# Fitting a nanobody to a DUF1801 protein

The surface this nanobody covered belongs to a DUF1801 domain-containing protein from Burkholderiales. It spans an aspartate-rich helix end, the loop that follows, and a neighbouring patch of hydrophobic and basic side chains. All structures and changes in binding here were computed, not measured.

Target sequence: MPATYAAIKRAVIDVVDDFASKDDVVDNYKPSGGKLYDAKTKLITLYINDPVLAMMPIRFNKALRKVAGSGWKNVGSLDLMKKKTIGDLIKLACSAAKVTVSAGEPT

Starting nanobody: QVQLVESGGGLVQPGRSLRLSCAASGYTVSRYPMAWYRQAPGKQRELVASIPKSGFTTYADSVKGRFTISRDNGKNTVYLQMNSLKPEDTAVYYCNVGFTNYWGQGTQVTVSS

The predicted pose of the binder on its target:
Amino acid sequence: MPATYAAIKRAVIDVVDDFASKDDVVDNYKPSGGKLYDAKTKLITLYINDPVLAMMPIRFNKALRKVAGSGWKNVGSLDLMKKKTIGDLIKLACSAAKVTVSAGEPT
Amino acid sequence: QVQLVESGGGLVQPGRSLRLSCAASGYTVSRYPMAWYRQAPGKQRELVASIPKSGFTTYADSVKGRFTISRDNGKNTVYLQMNSLKPEDTAVYYCNVGFTNYWGQGTQVTVSS
Repeated sequence: MPATYAAIKRAVIDVVDDFASKDDVVDNYKPSGGKLYDAKTKLITLYINDPVLAMMPIRFNKALRKVAGSGWKNVGSLDLMKKKTIGDLIKLACSAAKVTVSAGEPT
Repeated sequence: QVQLVESGGGLVQPGRSLRLSCAASGYTVSRYPMAWYRQAPGKQRELVASIPKSGFTTYADSVKGRFTISRDNGKNTVYLQMNSLKPEDTAVYYCNVGFTNYWGQGTQVTVSS
């Protein structure tokens, strides 16, 4: 099955929730808004700063490889550091999976 | 009242092991990422190990293969098993909930012959 924005988005959100100091990021996320979290949510409000992002690659790559398939190119600490929002991580993952993001797919 | 109490530090010779404990109150340790940080004199506090909600552990490169973070949800306690200790591991070690800026007193680890 080719990778999709929806599958990549969900895998990214699962990883974000795993490291977040807030409960239920998965259940409270809608990329276009209307829930507590969206693509514009800043990672620092979840206490995910650069040191945390630098430790994230093994977990991030594991989650994304499962949904992106054989085309997944692992990301490193430098790719993840300095990302500001949940949408930034989704965009990075889509790029690494060679998935084109459409206008109705917020990042 | 929320509190984090670190224990298990001490003076040990290089190559020996220590196990640090972090007892948490006011937090359920399984609902948050838990972490260990350390701060050596004159240095910035650095993230050493974390155990996210899923239990997928992460480590700084300087401690990989030697340190193991773990969590006992029944005791509401987080551990740091530190093996093959080196003088460079000398620091005050702090337990942390959720990568926040809340800090306890820490526990001193000194590795010296």

Residues are numbered sequentially along each chain, without an antibody numbering scheme. In the starting model, the binder's CDR2 loop met the target's Asp17 and Asp18, while side chains from all three CDRs gathered around the target's Phe19. The binder's framework residue Leu47 rested on the target's Pro51, Val52 and Met55. A script chose the changes, applying each set to the best design so far.

## 1. Ser50→Gly, Tyr59→Glu and Phe99→Trp

Making these changes was predicted to tighten binding. In CDR3, Phe99 had lain against the target's Phe19 and Val52. Trp99 reached the target's Tyr47 and Val52 and hydrogen-bonded to the Phe19 backbone, something phenylalanine's ring cannot do. The binder's positions 50 and 59, in CDR2, only grazed the target before and after. Tryptophan was thus a plausible contributor, though it was not tested alone. All three changes were carried forward.

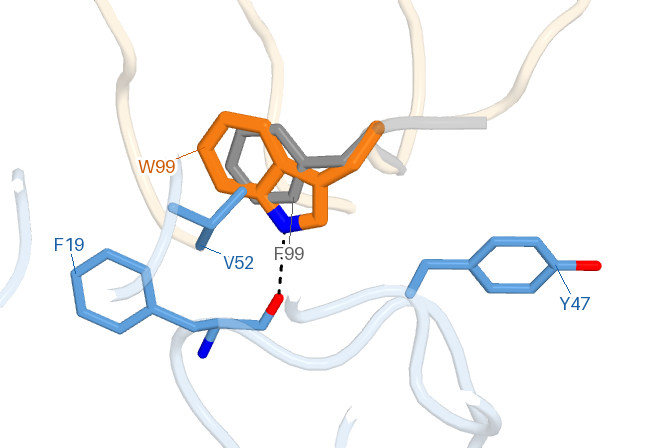
Phe99→Trp beside the target's Phe19, Tyr47 and Val52, with the old side chain gray, the new one orange and target residues blue. The close-ups each come from a single predicted structure, whose polar contacts are dashed; the text follows the consensus of the predictions, so the two can differ.

## 2. Pro52→His and Gly98→Met

In silico, this variant's affinity fell far below that of the best design so far. The binder's Pro52 had sat against the target's Asp18 and Phe19, and its Gly98 had made a backbone hydrogen bond to Ser21. The variant could not be placed reliably, so its contacts were unknown. Larger side chains may have crowded either site.

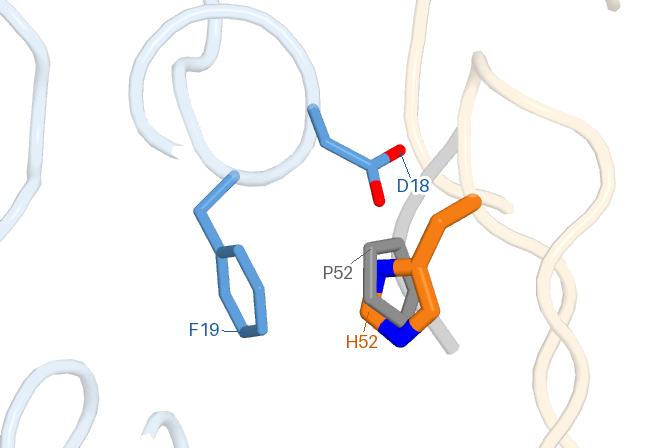
Pro52→His near the target's Asp18 and Phe19.

## 3. Pro33→Ser and Lys53→Gln

For this variant, expected binding was much weaker, and no trustworthy model of the complex emerged. Pro33, in CDR1, had covered the target's Phe19 and Ala20. Lys53, in CDR2, had formed a salt bridge with the target's Asp17 and hydrogen bonds to the nearby backbone. Glutamine lacks the charge and serine offers little hydrophobic surface, so either could have been costly.

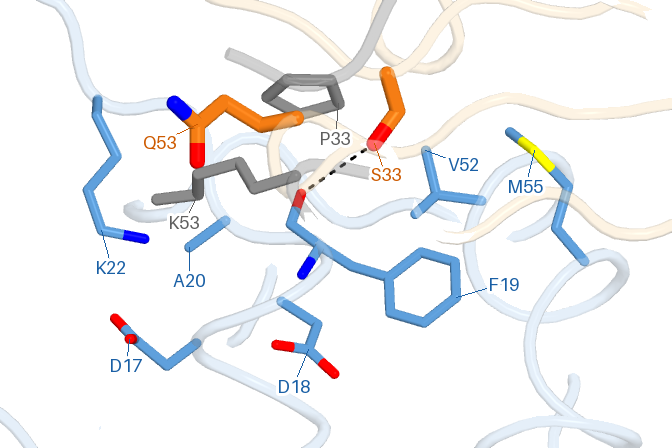
Lys53→Gln and Pro33→Ser with the target's Asp17 through Ala20, Lys22, Val52 and Met55.

## 4. Ser54→Pro, Phe56→Ile and Trp99→Arg

This trio came out as probably far looser than the best design so far, again with no dependable binding geometry. The binder's Ser54 had hydrogen-bonded to the target's Asp18, and proline has neither a hydroxyl nor a backbone NH to offer. The other changes removed a ring lying against the target's Arg59 and Lys62 and put a charge where tryptophan had met Tyr47 and Val52. Any of these might have mattered.

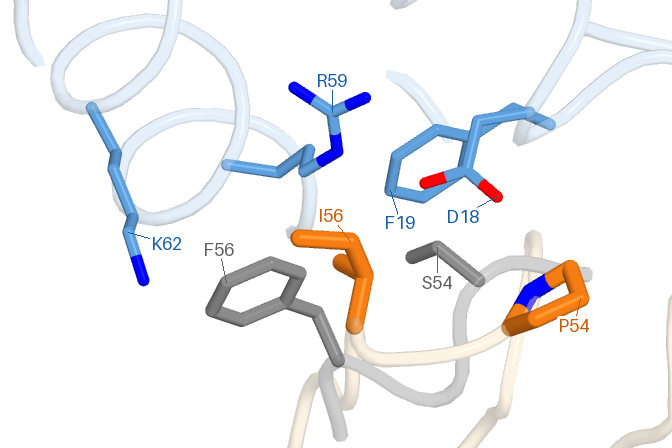
Phe56→Ile and Ser54→Pro, laid onto the earlier design's pose, with the target's Asp18, Phe19, Arg59 and Lys62.

## 5. Thr58→Val and Trp99→Phe

Relative to the best design so far, these changes gave a roughly equivalent predicted binder. Valine lost the binder's Thr58 hydrogen bond to the target's Met55 backbone but touched both Met55 and Phe19. Phe99 traded tryptophan's hydrogen bond and Tyr47 contact for packing on Phe19, and Gly98 lost its bond to Ser21. Hydrophobic contact may have offset the missing polar bonds. Neither change was kept.

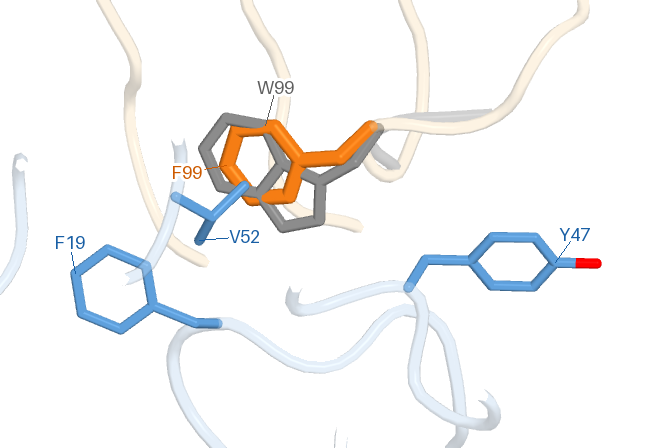
Trp99→Phe among the target's Phe19, Tyr47 and Val52.

## 6. Phe56→His and Thr58→Tyr

Adding this pair was predicted to weaken binding sharply. The binder's His56 still met the target's Arg59 but no longer reached Lys62. Tyr58 touched the target's Phe19 and Met55 and lost threonine's hydrogen bond. Valine had done the same in a variant that held level, so tyrosine's bulk or histidine's smaller, more polar ring seemed a likelier cause than the missing bond.

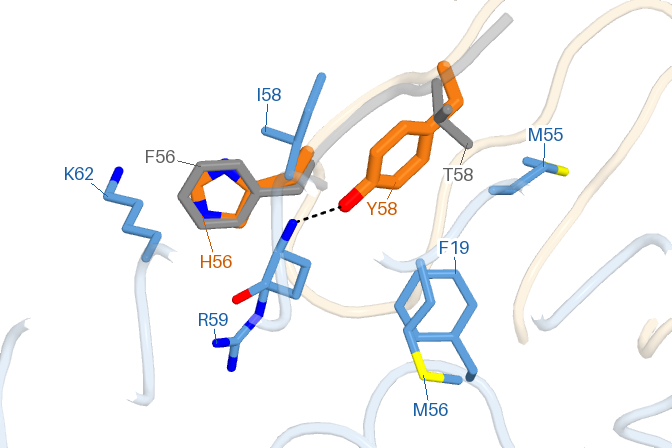
Phe56→His and Thr58→Tyr with the target's Phe19, Met55, Ile58, Arg59 and Lys62.

## 7. Tyr32→Arg and Pro52→Thr

Computed affinity improved over the best design so far. In CDR1, Tyr32 had been making no consistent contact, whereas Arg32 lay along the target's Ser21 and Lys22 and formed a salt bridge with Asp23. Thr52 preserved proline's packing on the target's Asp18 and Phe19 and added a hydrogen bond to Asp18. Both supplied partners for aspartates, so either or both could have helped. The pair was carried forward.

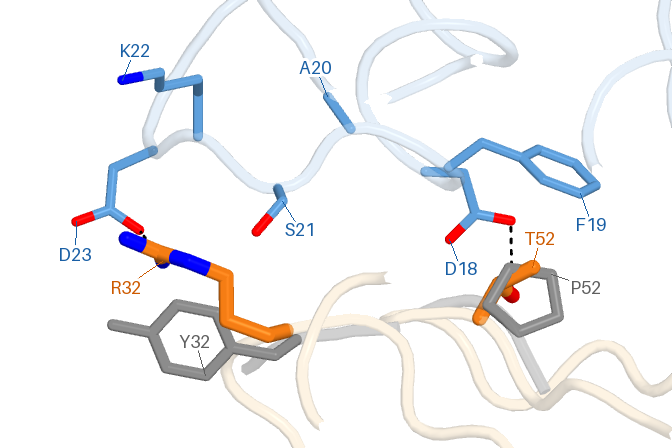
Pro52→Thr and Tyr32→Arg along the target's Asp18 through Asp23.

## 8. Pro33→Leu and Phe56→Tyr

Here the models led us to expect much weaker binding. The binder's Leu33 kept the target's Phe19 but exchanged Ala20 for Val52 and Met55, while Tyr56 kept Arg59 and lost Ile58. The binder's Lys53 and Trp99 each also lost a hydrogen bond to the target's backbone. Leucine's extra reach may have shifted the surrounding loops, though tyrosine could share the blame.

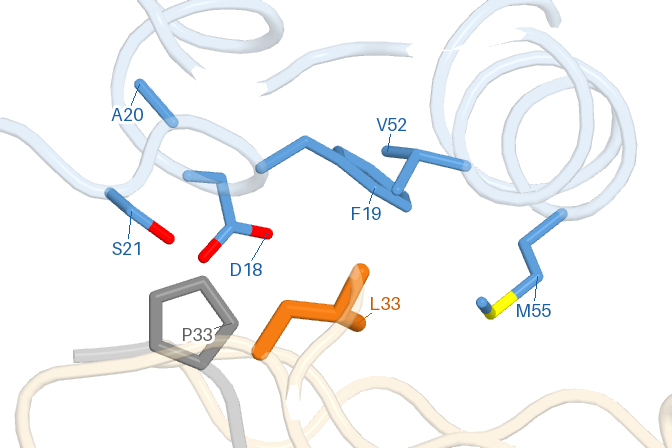
Pro33→Leu with the target's Asp18 through Ser21, Val52 and Met55.

## 9. Gly50→Ile and Trp99→Phe

This combination emerged as probably tighter than the best design so far. The binder's Gly50 had only brushed the target's Met55, but Ile50 packed against both Met55 and Phe19. Phe99 gave up tryptophan's hydrogen bond while contacting the target's Phe19, Tyr47 and Val52. Filling a hydrophobic gap at position 50 was an appealing explanation, although the two effects were not separated. Both changes were carried forward.

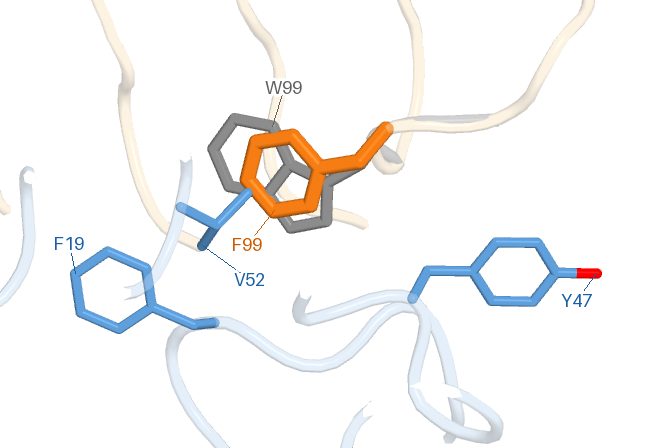
Trp99→Phe against the target's Phe19, Tyr47 and Val52.

## 10. Pro33→Tyr, Thr52→Ile and Lys53→Asn

These changes made the nanobody a far poorer binder in the prediction. Asn53 hardly reached the target's Asp18, abandoning lysine's salt bridge to Asp17 and its hydrogen bonds. Ile52 could not donate threonine's bond to Asp18. Tyr33 gained a hydrogen bond to the target's Tyr47 backbone but lost Ala20, and the binder's Leu47, Ile50 and Thr58 all shed contacts. One new bond apparently could not replace so much.

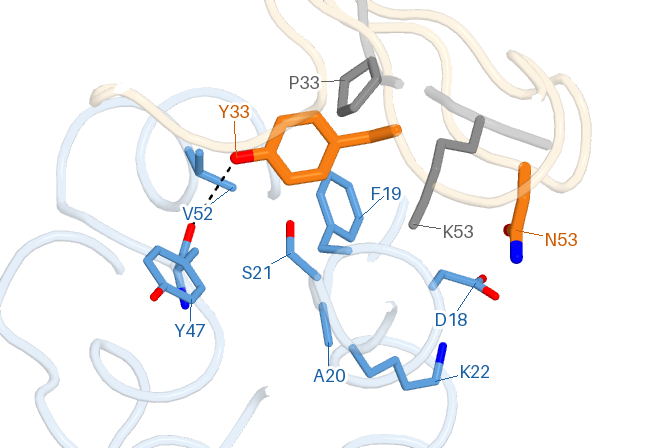
Lys53→Asn and Pro33→Tyr with the target's Asp18 through Lys22, Tyr47 and Val52.

## 11. Arg31→Tyr and Thr52→Ile

Introducing these two was predicted to loosen binding greatly. In CDR1, Arg31 had only skimmed the target's Asp23, while Tyr31 reached Asn28 and Tyr29. Ile52 gained contact with the target's Arg59 but lost the Asp18 hydrogen bond. The binder also picked up the target's Val25 as its Pro33, Ser54 and Phe99 lost interactions, suggesting a shift away from the original fit.

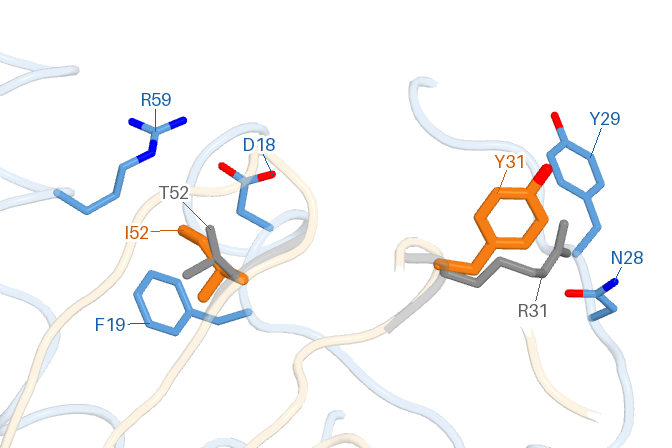
Thr52→Ile and Arg31→Tyr, with the old binder laid onto the new pose, near the target's Asp18, Phe19, Asn28, Tyr29 and Arg59.

## 12. Thr52→Ile and Thr58→Ser

In silico, affinity declined relative to the best design so far. The binder's Ser58 preserved both the hydrogen bond and the packing with the target's Met55. Ile52 again touched Arg59 but placed a hydrocarbon beside the target's Asp18, where a hydroxyl had been. That made position 52 the likelier source of the decline.

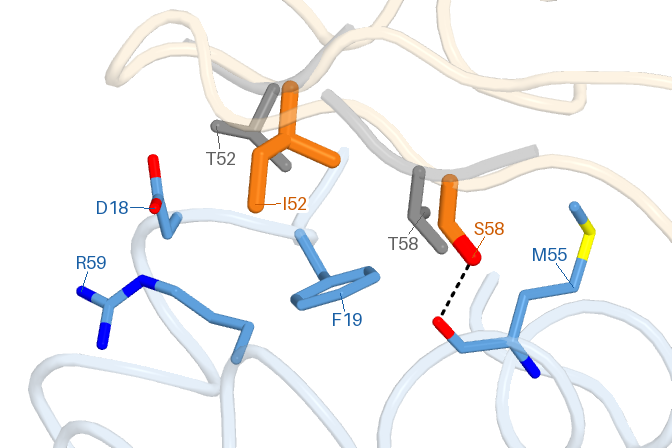
Thr52→Ile and Thr58→Ser with the target's Asp18, Phe19, Met55 and Arg59.

## 13. Arg31→Tyr, Pro33→Met and Thr58→Gly

Expected binding for this variant was weaker than for the best design so far. Tyr31 found no stable partner, and Gly58 gave up nearly all contact with the target's Met55. Met33 reached the target's Phe19, Ser21 and Val52 but left Ala20, while the binder's Lys53 and Gly98 lost hydrogen bonds. As with leucine, a larger residue at position 33 coincided with disturbed bonding nearby.

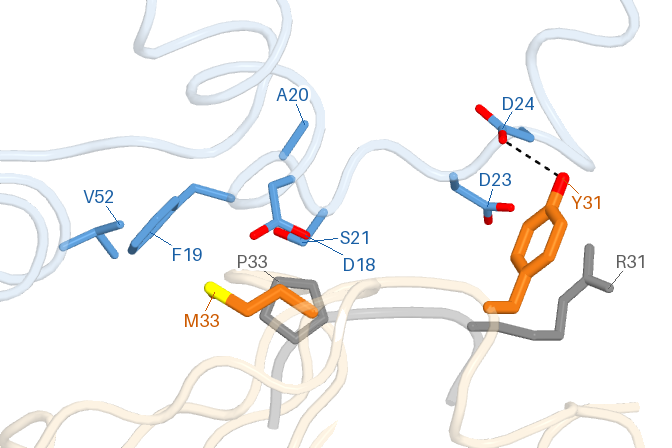
Pro33→Met and Arg31→Tyr with the target's Asp18 through Ser21, Asp23, Asp24 and Val52.

## 14. Thr52→Arg and Phe99→Pro

This pair was flagged as probably much looser. The binder's Arg52 formed a salt bridge with the target's Asp18 but also approached the like-charged Arg59, which may have cancelled the benefit. Pro99 touched the target's Tyr47 and Asn49 but let go of Phe19 and Val52, leaving that hydrophobic patch less covered.

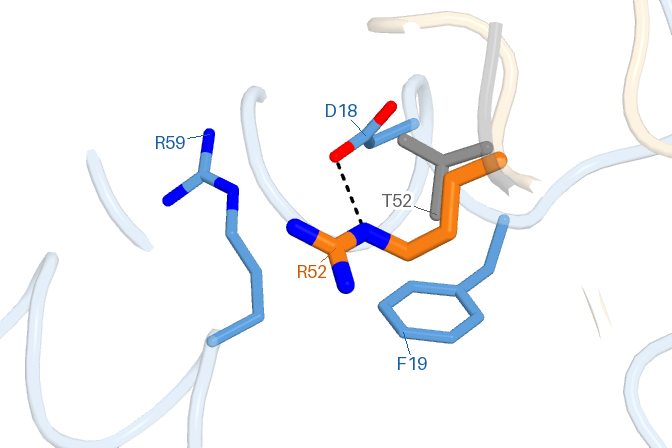
Thr52→Arg with the target's Asp18, Phe19 and Arg59.

## 15. Arg32→Phe and Thr52→Met

Against the best design so far, the result was a much poorer predicted binder. Phe32 still touched the target's Ser21 but lost arginine's hydrogen bond to its backbone and the Asp23 salt bridge. Met52 reached the target's Arg59 but could not hydrogen-bond to Asp18. Hydrophobic contact seemed a poor substitute at these acidic sites.

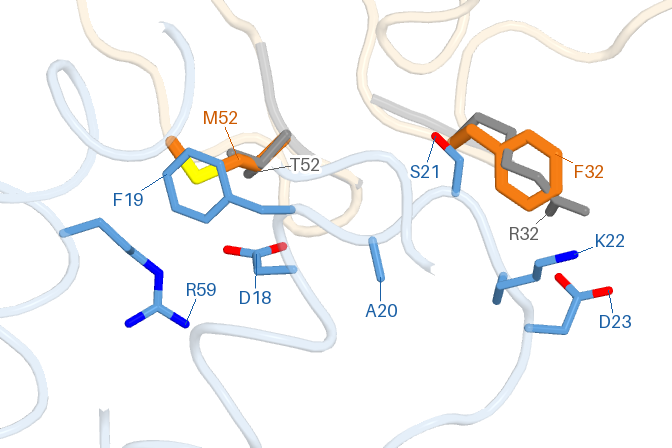
Thr52→Met and Arg32→Phe with the target's Asp18 through Asp23 and Arg59.

## 16. Thr52→Ser and Phe99→Asn

These changes were predicted to weaken binding. The binder's Ser52 retained threonine's hydrogen bond and packing partners. Asn99 formed hydrogen bonds with the target's Asn49 and the Tyr47 backbone, but gave up packing on Phe19, Tyr47 and Val52. Losing the aromatic ring was therefore the more likely cost.

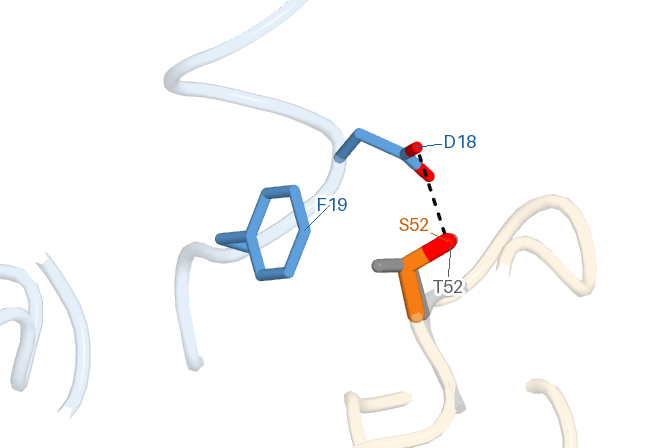
Thr52→Ser beside the target's Asp18 and Phe19.

## 17. Phe56→Trp, Glu59→Asp and Gly98→Ala

Modelled affinity dropped below that of the best design so far. Trp56 kept the target's Ile58 and Arg59 and added Lys62, while the binder's position 59 remained peripheral. Ala98 touched the target's Ser21 but lost glycine's backbone hydrogen bond to it. Even a methyl group may have been too much there, though tryptophan could also have contributed.

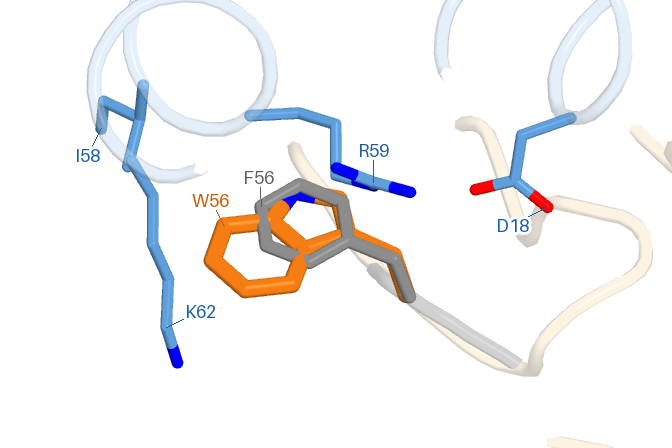
Phe56→Trp with the target's Asp18, Ile58, Arg59 and Lys62.

## 18. Ile50→Trp and Phe56→Trp

With both tryptophans, expected binding was far weaker. Trp50 touched the target's Phe19 and Met55, as isoleucine had, and Trp56 again added Lys62. However, the binder's Leu47 lost the target's Pro51 and Val52, and its Thr58 lost the bond to Met55. The larger rings may have propped the surfaces apart.

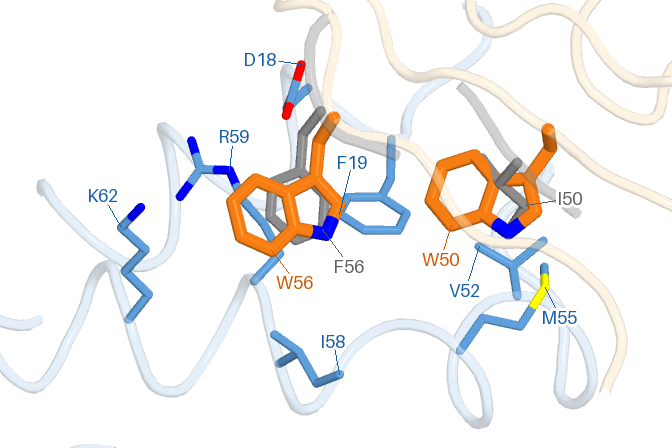
Phe56→Trp and Ile50→Trp with the target's Asp18, Phe19, Val52, Met55, Ile58, Arg59 and Lys62.

## What this target wants from a binder

The best design overall was variant 9, which had a confidently modelled interface and was predicted to bind far better than the start. It carried Tyr32→Arg, Ser50→Ile, Pro52→Thr and Tyr59→Glu, with position 99 back at phenylalanine.

Final nanobody: QVQLVESGGGLVQPGRSLRLSCAASGYTVSRRPMAWYRQAPGKQRELVAIITKSGFTTEADSVKGRFTISRDNGKNTVYLQMNSLKPEDTAVYYCNVGFTNYWGQGTQVTVSS

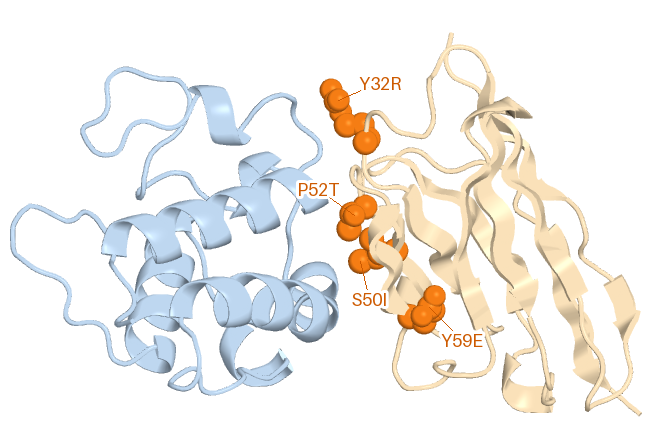
The whole final complex, with the target pale blue, the binder pale orange and side chains that differ from the start as orange spheres.

Because changes came in groups, the preferences at single positions remained inferences. The predictions favored polar partners for the target's aspartates: the binder's Lys53 for Asp17, Arg32 for Asp23, and small hydroxyl side chains at 52 and 54 for Asp18. Glu59 was carried along with no evident role.

Around the target's Phe19, Val52 and Met55, they favored close hydrophobic packing from the binder's Pro33, Leu47 and Ile50, with an aromatic ring at 99 and a compact threonine or valine at 58. Phe56 suited the target's Ile58 and Arg59, and Gly98 let the binder's backbone bond to Ser21.

The models argued against extra bulk at binder positions 33, 50, 52 and 98, removing the positive charges at 32 and 53, and giving up the ring at 99. New contacts tended not to pay when they came at the expense of this existing fit.